# Designing a minibinder for MG236

A tyrosine juts from a strand of MG236, an uncharacterized protein of Mycoplasma genitalium. A 66-residue minibinder pairs with that strand and lays a helix alongside it. All structures and outcomes here are computed, not measured, and real binding may differ.

Target: MLTSYVKVLEQNNLRLTKPRIALLKCLIEHQDWHNLSQIKTHLDLANQPSTLASIYNNLRILAKLKLINIFVDPERFETYYCLRHAEHNHIYLFDEVKQQFFTLPLTDGQIKTLLETQNHTSKVKLNDFYIVARGEINND

Starting binder: MKVKYKGFIQVVFYLENGKIRIVDVNGDEGTATPYDSDFDEEEAKYLKRLAKLVYNYLSKELRKME

Here is the predicted structure of the unmutated complex.
């Protein structure tokens, strides 16, 4: 798993710095959604400390490379991050009561087709997208 | 799985120019709001329209799970 993410960094001429590799390992080990503070805590516990600024800067790089997903909670002004899998077309739900993310059993294939037909008529071109719904999960 | 869907989604677009654009859709108000303030007007108009299309499709699917 780490190897595929490292290949993307190399293909984009990015250095494999120790903080960047440690962050990737952290995200691979903790594949649920995390805010910045939680990521720092994981790195500190793994004896791989980084400043919040360094972590944030590397997360921005990973997001631009489509290696992570971002969700911004508009009510709390909190940003969450998780690892993005190239082979998975996930649709997520943010449970506002539990403050947790769930992967919905839905495919994005019809949405992808819909958006691709729209892309031909605009100067703005999409590479990819993802979606987070807001709600609550109730399991019986 | 039962979902109590609140009529809100967030769509994150990865653009070919390397930009990431986040649009919030509020189905109760019928509004699509860019999260960032640096959208140019043509970009915002297009991405808002796309986000509303996503909202319409996804809302139908999620209401089946209620």
């Amino acid at each position: 798993m780490l190897t595929s993410y490292v290949k993307v960094l190399e293909q984009n001429n990015l250095r494999l710095t120790k903080p960047r590799i440690a962050l990737l390992k952290c995200l691979i080990e903790h594949q649920d959604w995390h805010n910045l503070s939680q990521i720092k805590t994981h790195l500190d516990l793994a004896n791989q400390p980084s400043t919040l600024a360094s972590i944030y800067n590397n997360l921005r790089i990973l997001a631009k490379l489509k290696l992570i997903n971002i969700f911004v909670d508009p009510e709390r002004f909190e940003t969450y991050y998780c690892l993005r899998h190239a082979e998975h077309n996930h649709i997520y739900l943010f449970d506002e009561v539990k403050q947790q993310f769930f992967t919905l059993p839905l495919t994005d294939g019809q949405i992808k087709t819909l958006l691709e037909t729209q892309n031909h008529t605009s100067k703005v071109k999409l590479n990819d997208f993802y979606i987070v719904a807001r709600g609550e999960i109730n399991n019986d | 799985m039962k979902v109590k869907y609140k009529g809100f989604i967030q769509v994150v677009f990865y653009l070919e120019n390397g930009k990431i654009r986040i649009v919030d859709v509020n189905g109760d108000e019928g509004t699509a709001t860019p999260y960032d303030s640096d959208f140019d007007e043509e970009e915002a108009k297009y991405l808002k329209r796309l986000a509303k299309l996503v909202y319409n499709y996804l809302s139908k699917e999620l209401r089946k799970m209620e």

Each candidate mutates the parent, the best binder so far. Mutated residues belong to the binder, and their contact partners to the target.

1. Problem: Lysine 6 touches target Arg134 and Gly135, while helix tyrosine 46 hydrogen-bonds to the Gln118 and Asn119 backbone. Are lysine 6 to glycine and tyrosine 46 to isoleucine an improvement or a regression? Solution: A predicted improvement, and both carry forward. Gly6 keeps its backbone bond to Arg134, and Ile46 rests against Thr121 and Val124. Compact hydrophobic packing may suit this loop, though neither mutation is tested alone.

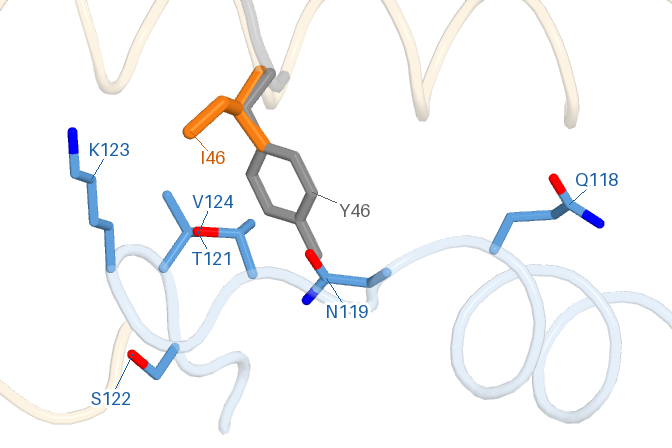
Tyrosine 46 to isoleucine near target Gln118, Thr121 and Val124, with the old side chain gray, the new orange and the target blue. Dashes in these pictures mark polar contacts in a single prediction; the description keeps to bonds found in a majority of the models.

2. Problem: Helix glutamate 43 touches target Val124. What does glutamate 43 to tyrosine do? Solution: It greatly impairs predicted binding. The complex cannot be placed reliably, so crowding by the ring is only a guess.

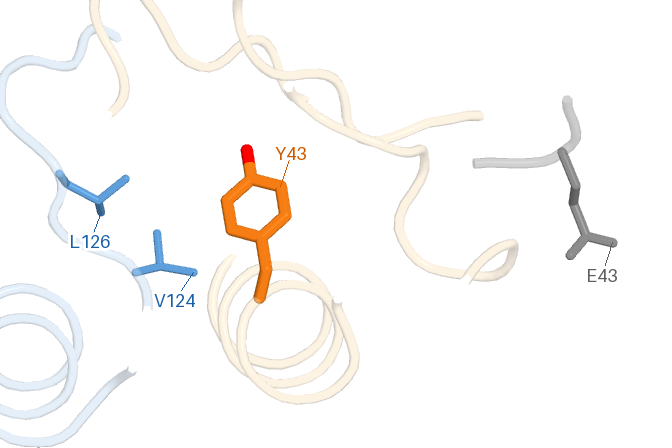
Glutamate 43 to tyrosine near target Val124 and Leu126, with the old binder overlaid on the new pose.

3. Problem: Lysine 2 pairs with the backbone of target Asn138, and isoleucine 20 touches Ala63. Do lysine 2 to leucine and isoleucine 20 to tryptophan favor or disfavor the complex? Solution: Neither, as modelled, so the parent stays. Leu2 adds packing against Asn138 and Asp140, and Trp20 reaches Lys64 and Ile70, without evident benefit.

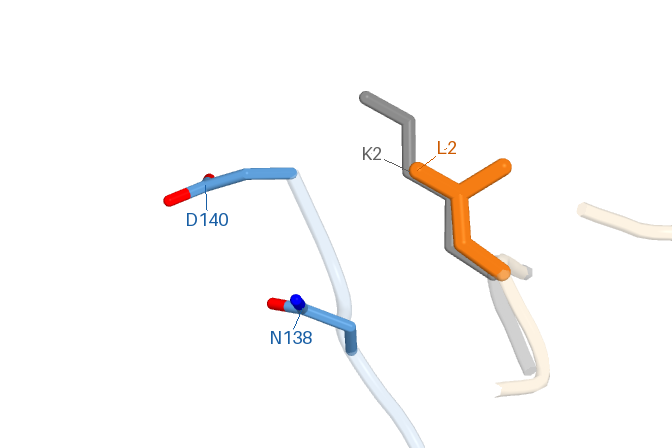
Lysine 2 to leucine beside target Asn138 and Asp140.

4. Problem: On the binder's strands, lysine 4 pairs with target Glu136 and valine 11 meets Ile131. Are lysine 4 to tyrosine and valine 11 to glutamate a step forward or back? Solution: A large predicted step back, leaving no trustworthy arrangement. Burying a charge against Ile131 is a plausible cause, although Tyr4 may contribute.

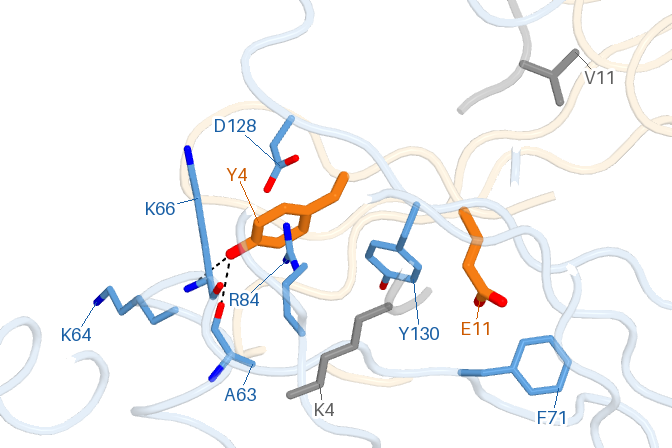
Lysine 4 to tyrosine and valine 11 to glutamate, with target Lys66, Phe71 and Tyr130 and the old binder overlaid on the new pose.

5. Problem: Loop glutamate 16 touches target Lys125 and Asn127, and helix leucine 53 touches Leu114 and Gln118. What do glutamate 16 to histidine and leucine 53 to tryptophan do? Solution: They impair predicted binding. His16 gains a hydrogen bond to Asn127, but binder Trp53 and Arg49 both lose Gln118. Tryptophan may be too bulky between the helices.

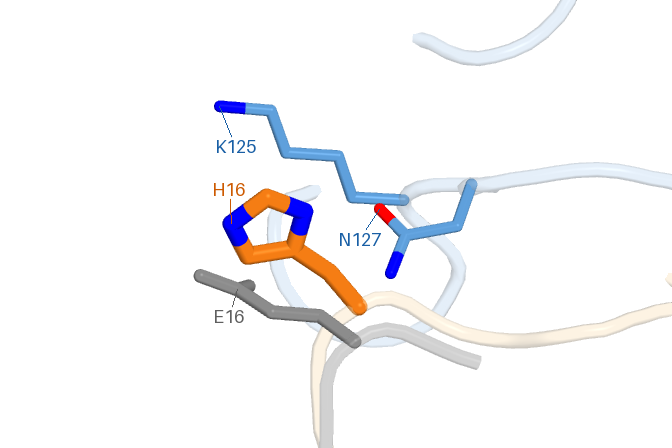
Glutamate 16 to histidine beside target Lys125 and Asn127.

6. Problem: Leucine 53 faces target Leu114 and Gln118. Does leucine 53 to alanine favor or disfavor the complex? Solution: The prediction slightly favors it, and this candidate becomes the parent. Ala53 keeps both partners, suggesting that a methyl group is enough here.

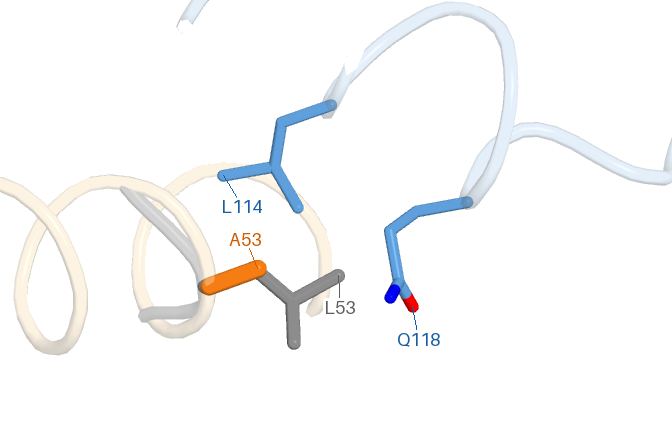
Leucine 53 to alanine beside target Leu114 and Gln118.

7. Problem: Strand tyrosine 14 lies against target Lys66, Asp128 and Tyr130 and hydrogen-bonds to the Ile68 backbone; glutamate 16 touches Lys125 and Asn127. Are tyrosine 14 to tryptophan and glutamate 16 to phenylalanine an improvement or a regression? Solution: Neither; predicted binding is on par, and the parent stays. Trp14 bonds to the Ala63 backbone instead and reaches Arg84 and Phe129, while Phe16 adds Leu126. The larger rings seem merely tolerated.

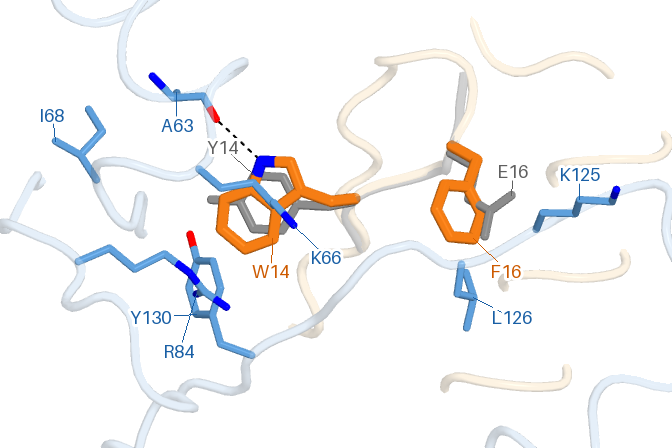
Tyrosine 14 to tryptophan and glutamate 16 to phenylalanine near target Ala63, Lys66, Lys125 and Tyr130.

8. Problem: Glutamate 16 meets target Lys125 and Asn127, and isoleucine 46 meets Thr121 and Val124. What do glutamate 16 to glutamine and isoleucine 46 to threonine do? Solution: They weaken computed binding. Gln16 keeps its contacts while Thr46 loses Thr121, hinting that the smaller, polar threonine covers this loop less well.

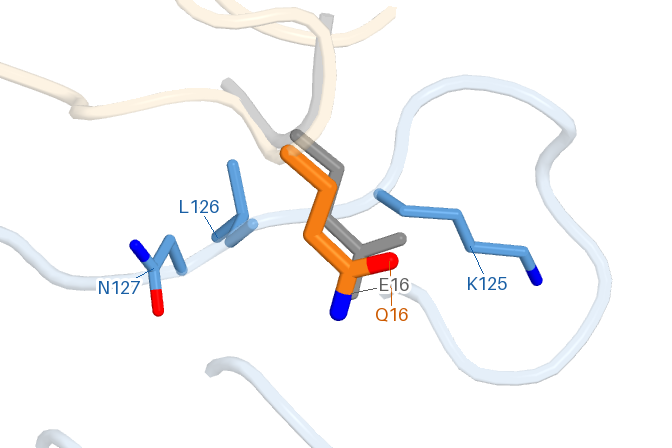
Glutamate 16 to glutamine beside target Lys125, Leu126 and Asn127.

9. Problem: Tyrosine 14 bonds to target Ile68, while strand arginine 21 has no lasting partner. Do tyrosine 14 to phenylalanine and arginine 21 to valine favor or disfavor the complex? Solution: They slightly favor it in the model, and both carry forward. Phe14 loses that bond but still meets Lys66, Asp128 and Tyr130, so the hydroxyl looks dispensable. Val21 also stays off the target, though valine generally suits strands. The contacts don't explain the gain.

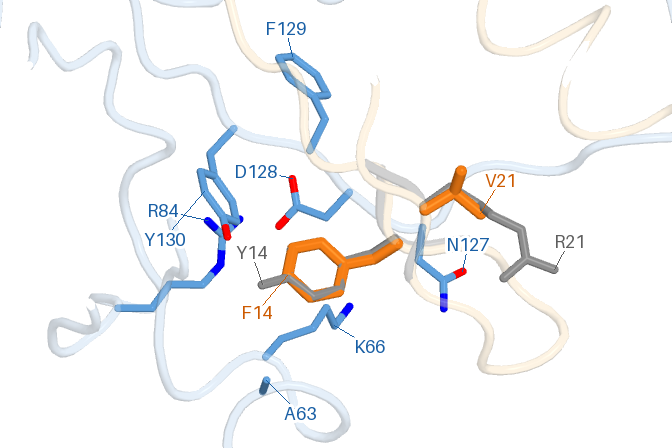
Tyrosine 14 to phenylalanine and arginine 21 to valine, with target Lys66, Asp128 and Tyr130.

10. Problem: Isoleucine 20 touches target Ala63 and Lys64, and helix valine 54 sits among Ile111, Leu115 and Ile131. Are isoleucine 20 to tryptophan and valine 54 to isoleucine a gain or a loss? Solution: Neither is predicted, so the parent stays. Trp20 trades Lys64 for Ile70, and Ile54 keeps its hydrophobic neighbors, which apparently accommodate an extra carbon.

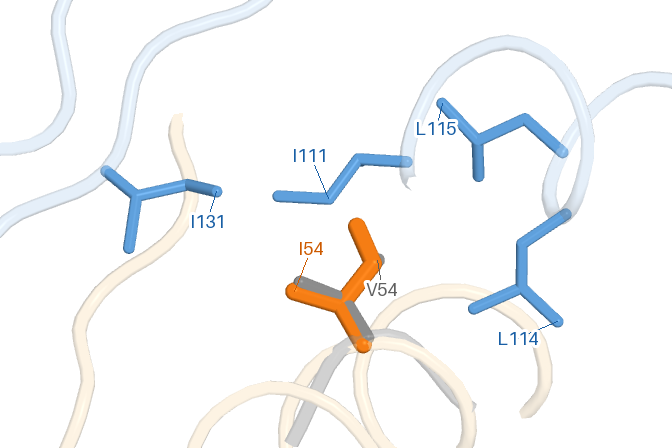
Valine 54 to isoleucine among target Ile111, Leu115 and Ile131.

11. Problem: Lysine 2 pairs with target Asn138. What does lysine 2 to asparagine do? Solution: It leaves expected binding unchanged and is not kept. Asn2 makes the same backbone bond, which probably depends little on the side chain.

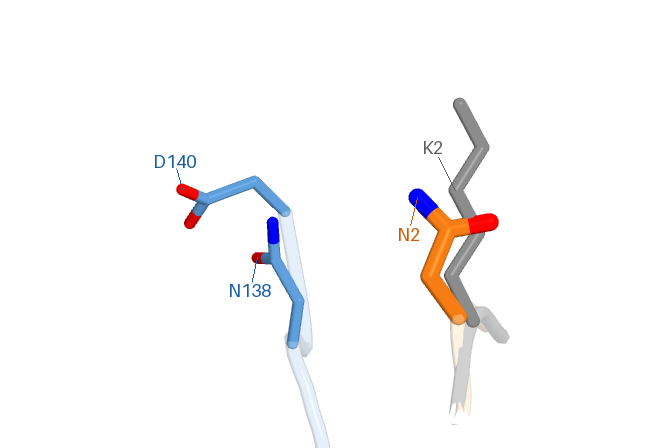
Lysine 2 to asparagine beside target Asn138 and Asp140.

12. Problem: Strand isoleucine 9 rests on target Ile131 and Ala133. Does isoleucine 9 to tyrosine favor or disfavor the complex? Solution: Neither, by prediction, and the parent stays. Tyr9 only grazes the target strand, and binder Gly6 loses its bond to Arg134. New packing elsewhere, including binder Tyr5 against Ala133, may compensate.

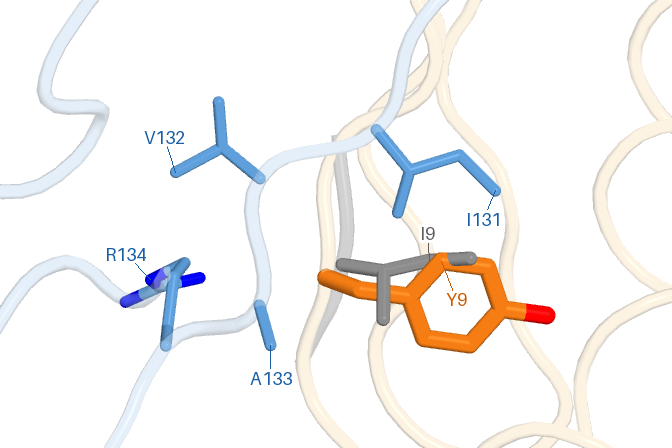
Isoleucine 9 to tyrosine along target Ile131 through Arg134.

13. Problem: Strand leucine 15 skims target Val124 through Asn127, and loop aspartate 36 forms a salt bridge with Arg60. Are leucine 15 to tryptophan and aspartate 36 to glutamine an improvement or a regression? Solution: A predicted regression. Trp15 settles against Val124 and Leu126, but binder Glu16 loses its packing, and Gln36 replaces the salt bridge with a bond to Arg60's backbone. Either loss could be responsible.

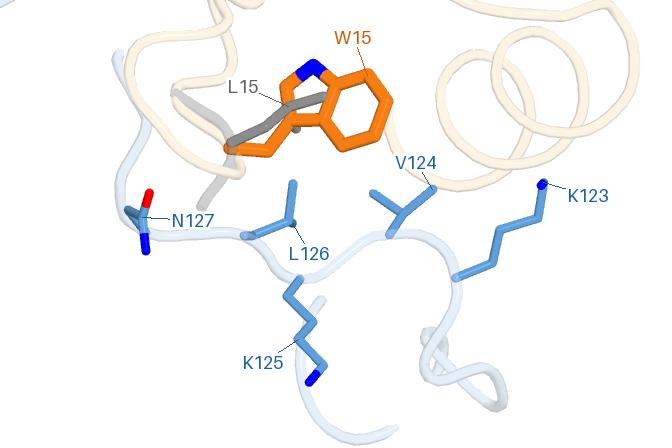
Leucine 15 to tryptophan beside target Val124 and Leu126.

14. Problem: Strand glutamine 10 touches target Phe71 and bonds to the Val72 backbone; phenylalanine 14 meets Lys66, Asp128 and Tyr130. What do glutamine 10 to arginine and phenylalanine 14 to tyrosine do? Solution: They sharply impair predicted binding. Both positions keep their contacts and add more, although binder Ile20 loses Ala63 and Lys64. Since earlier parents carry Tyr14, the long, charged Arg10 is the likelier cause.

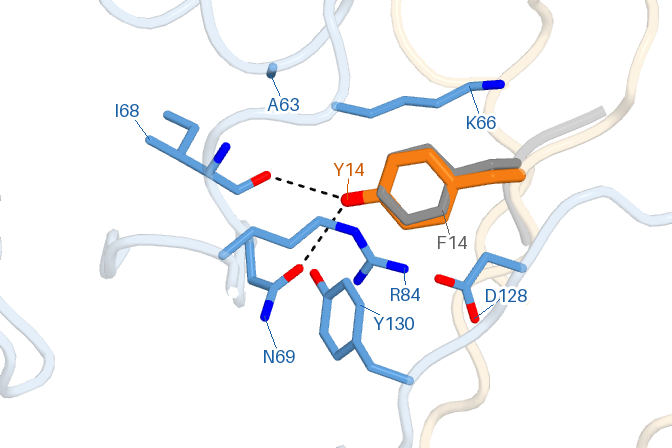
Phenylalanine 14 to tyrosine near target Ile68, Asn69, Arg84 and Tyr130.

15. Problem: Strand phenylalanine 8 lies against target Pro74 and Arg134, and helix arginine 49 bonds to the Gln118 backbone. Do phenylalanine 8 to tryptophan and arginine 49 to serine favor or disfavor the complex? Solution: Neither; modelled formation is unaffected, and the parent stays. Trp8 keeps both partners while Ser49 lets go, suggesting that the arginine's bond is not essential.

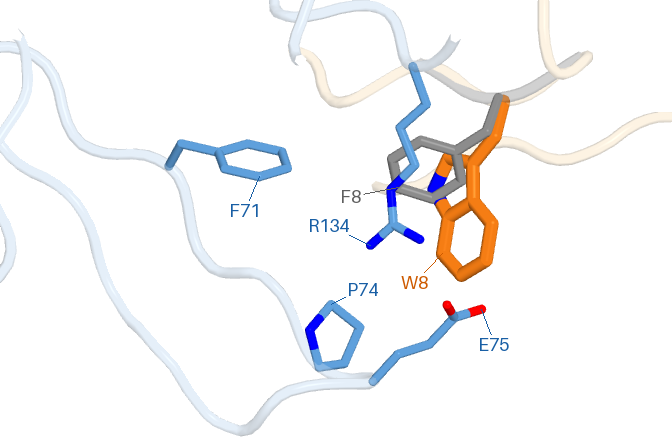
Phenylalanine 8 to tryptophan beside target Pro74 and Arg134.

16. Problem: Lysine 2 pairs with target Asn138, and glutamine 10 engages Phe71, Val72 and Val132. Are lysine 2 to threonine and glutamine 10 to threonine a step forward or back? Solution: Neither; predicted binding matches the parent, which stays. Thr10 loses the Val72 bond but retains Phe71, and both positions keep their backbone pairing, which may be enough.

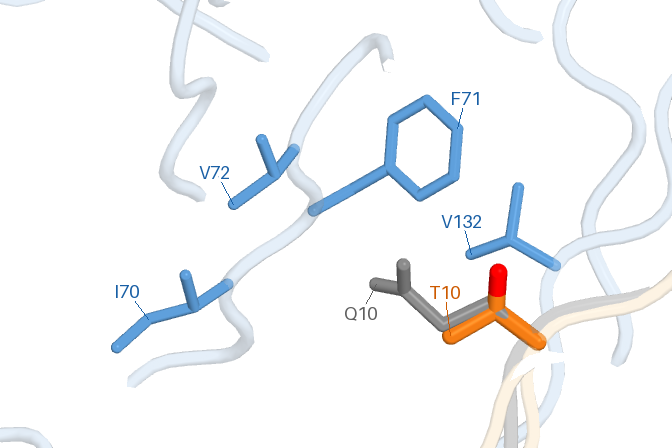
Glutamine 10 to threonine near target Phe71, Val72 and Val132.

The best design is candidate 9, predicted to be far better than the start, with a confidently modelled interface. It carries lysine 6 to glycine, tyrosine 14 to phenylalanine, arginine 21 to valine, tyrosine 46 to isoleucine and leucine 53 to alanine.

Final binder: MKVKYGGFIQVVFFLENGKIVIVDVNGDEGTATPYDSDFDEEEAKILKRLAKAVYNYLSKELRKME

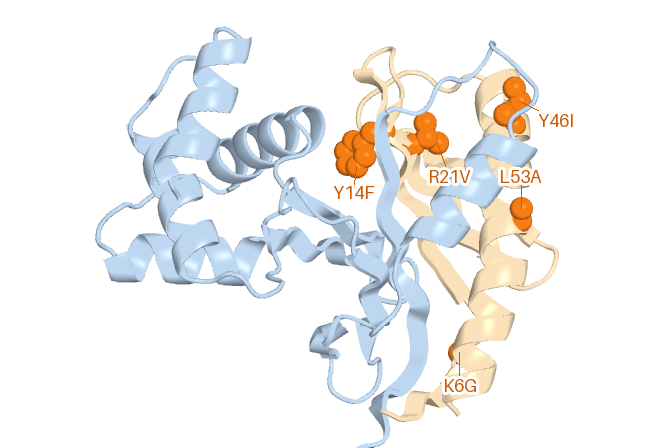
The final complex, with the target pale blue, the binder pale orange and the mutated side chains as orange spheres.

For MG236, the predictions favor a binder whose backbone pairs with the target from Lys125 to Asn138, using the even positions from 2 to 16. Along that stretch, aromatic rings suit binder position 8, against target Pro74 and Arg134, and position 14, against Tyr130. Glutamine or threonine serves at 10, and position 2 is permissive. Hydrophobic binder residues at 11, 13, 50, 54 and 58 cover the target patch around Leu115 and Ile131, and the favored helix has isoleucine at 46 and a small side chain at 53.

The predictions argue against tyrosine at binder position 43. Less certainly, because they come from paired mutations, they warn against glutamate at 11, arginine at 10, threonine at 46, tryptophan at 15 or 53, and losing the salt bridge from binder Asp36 to target Arg60. Extra contacts from larger side chains are not in themselves a sign of better predicted binding.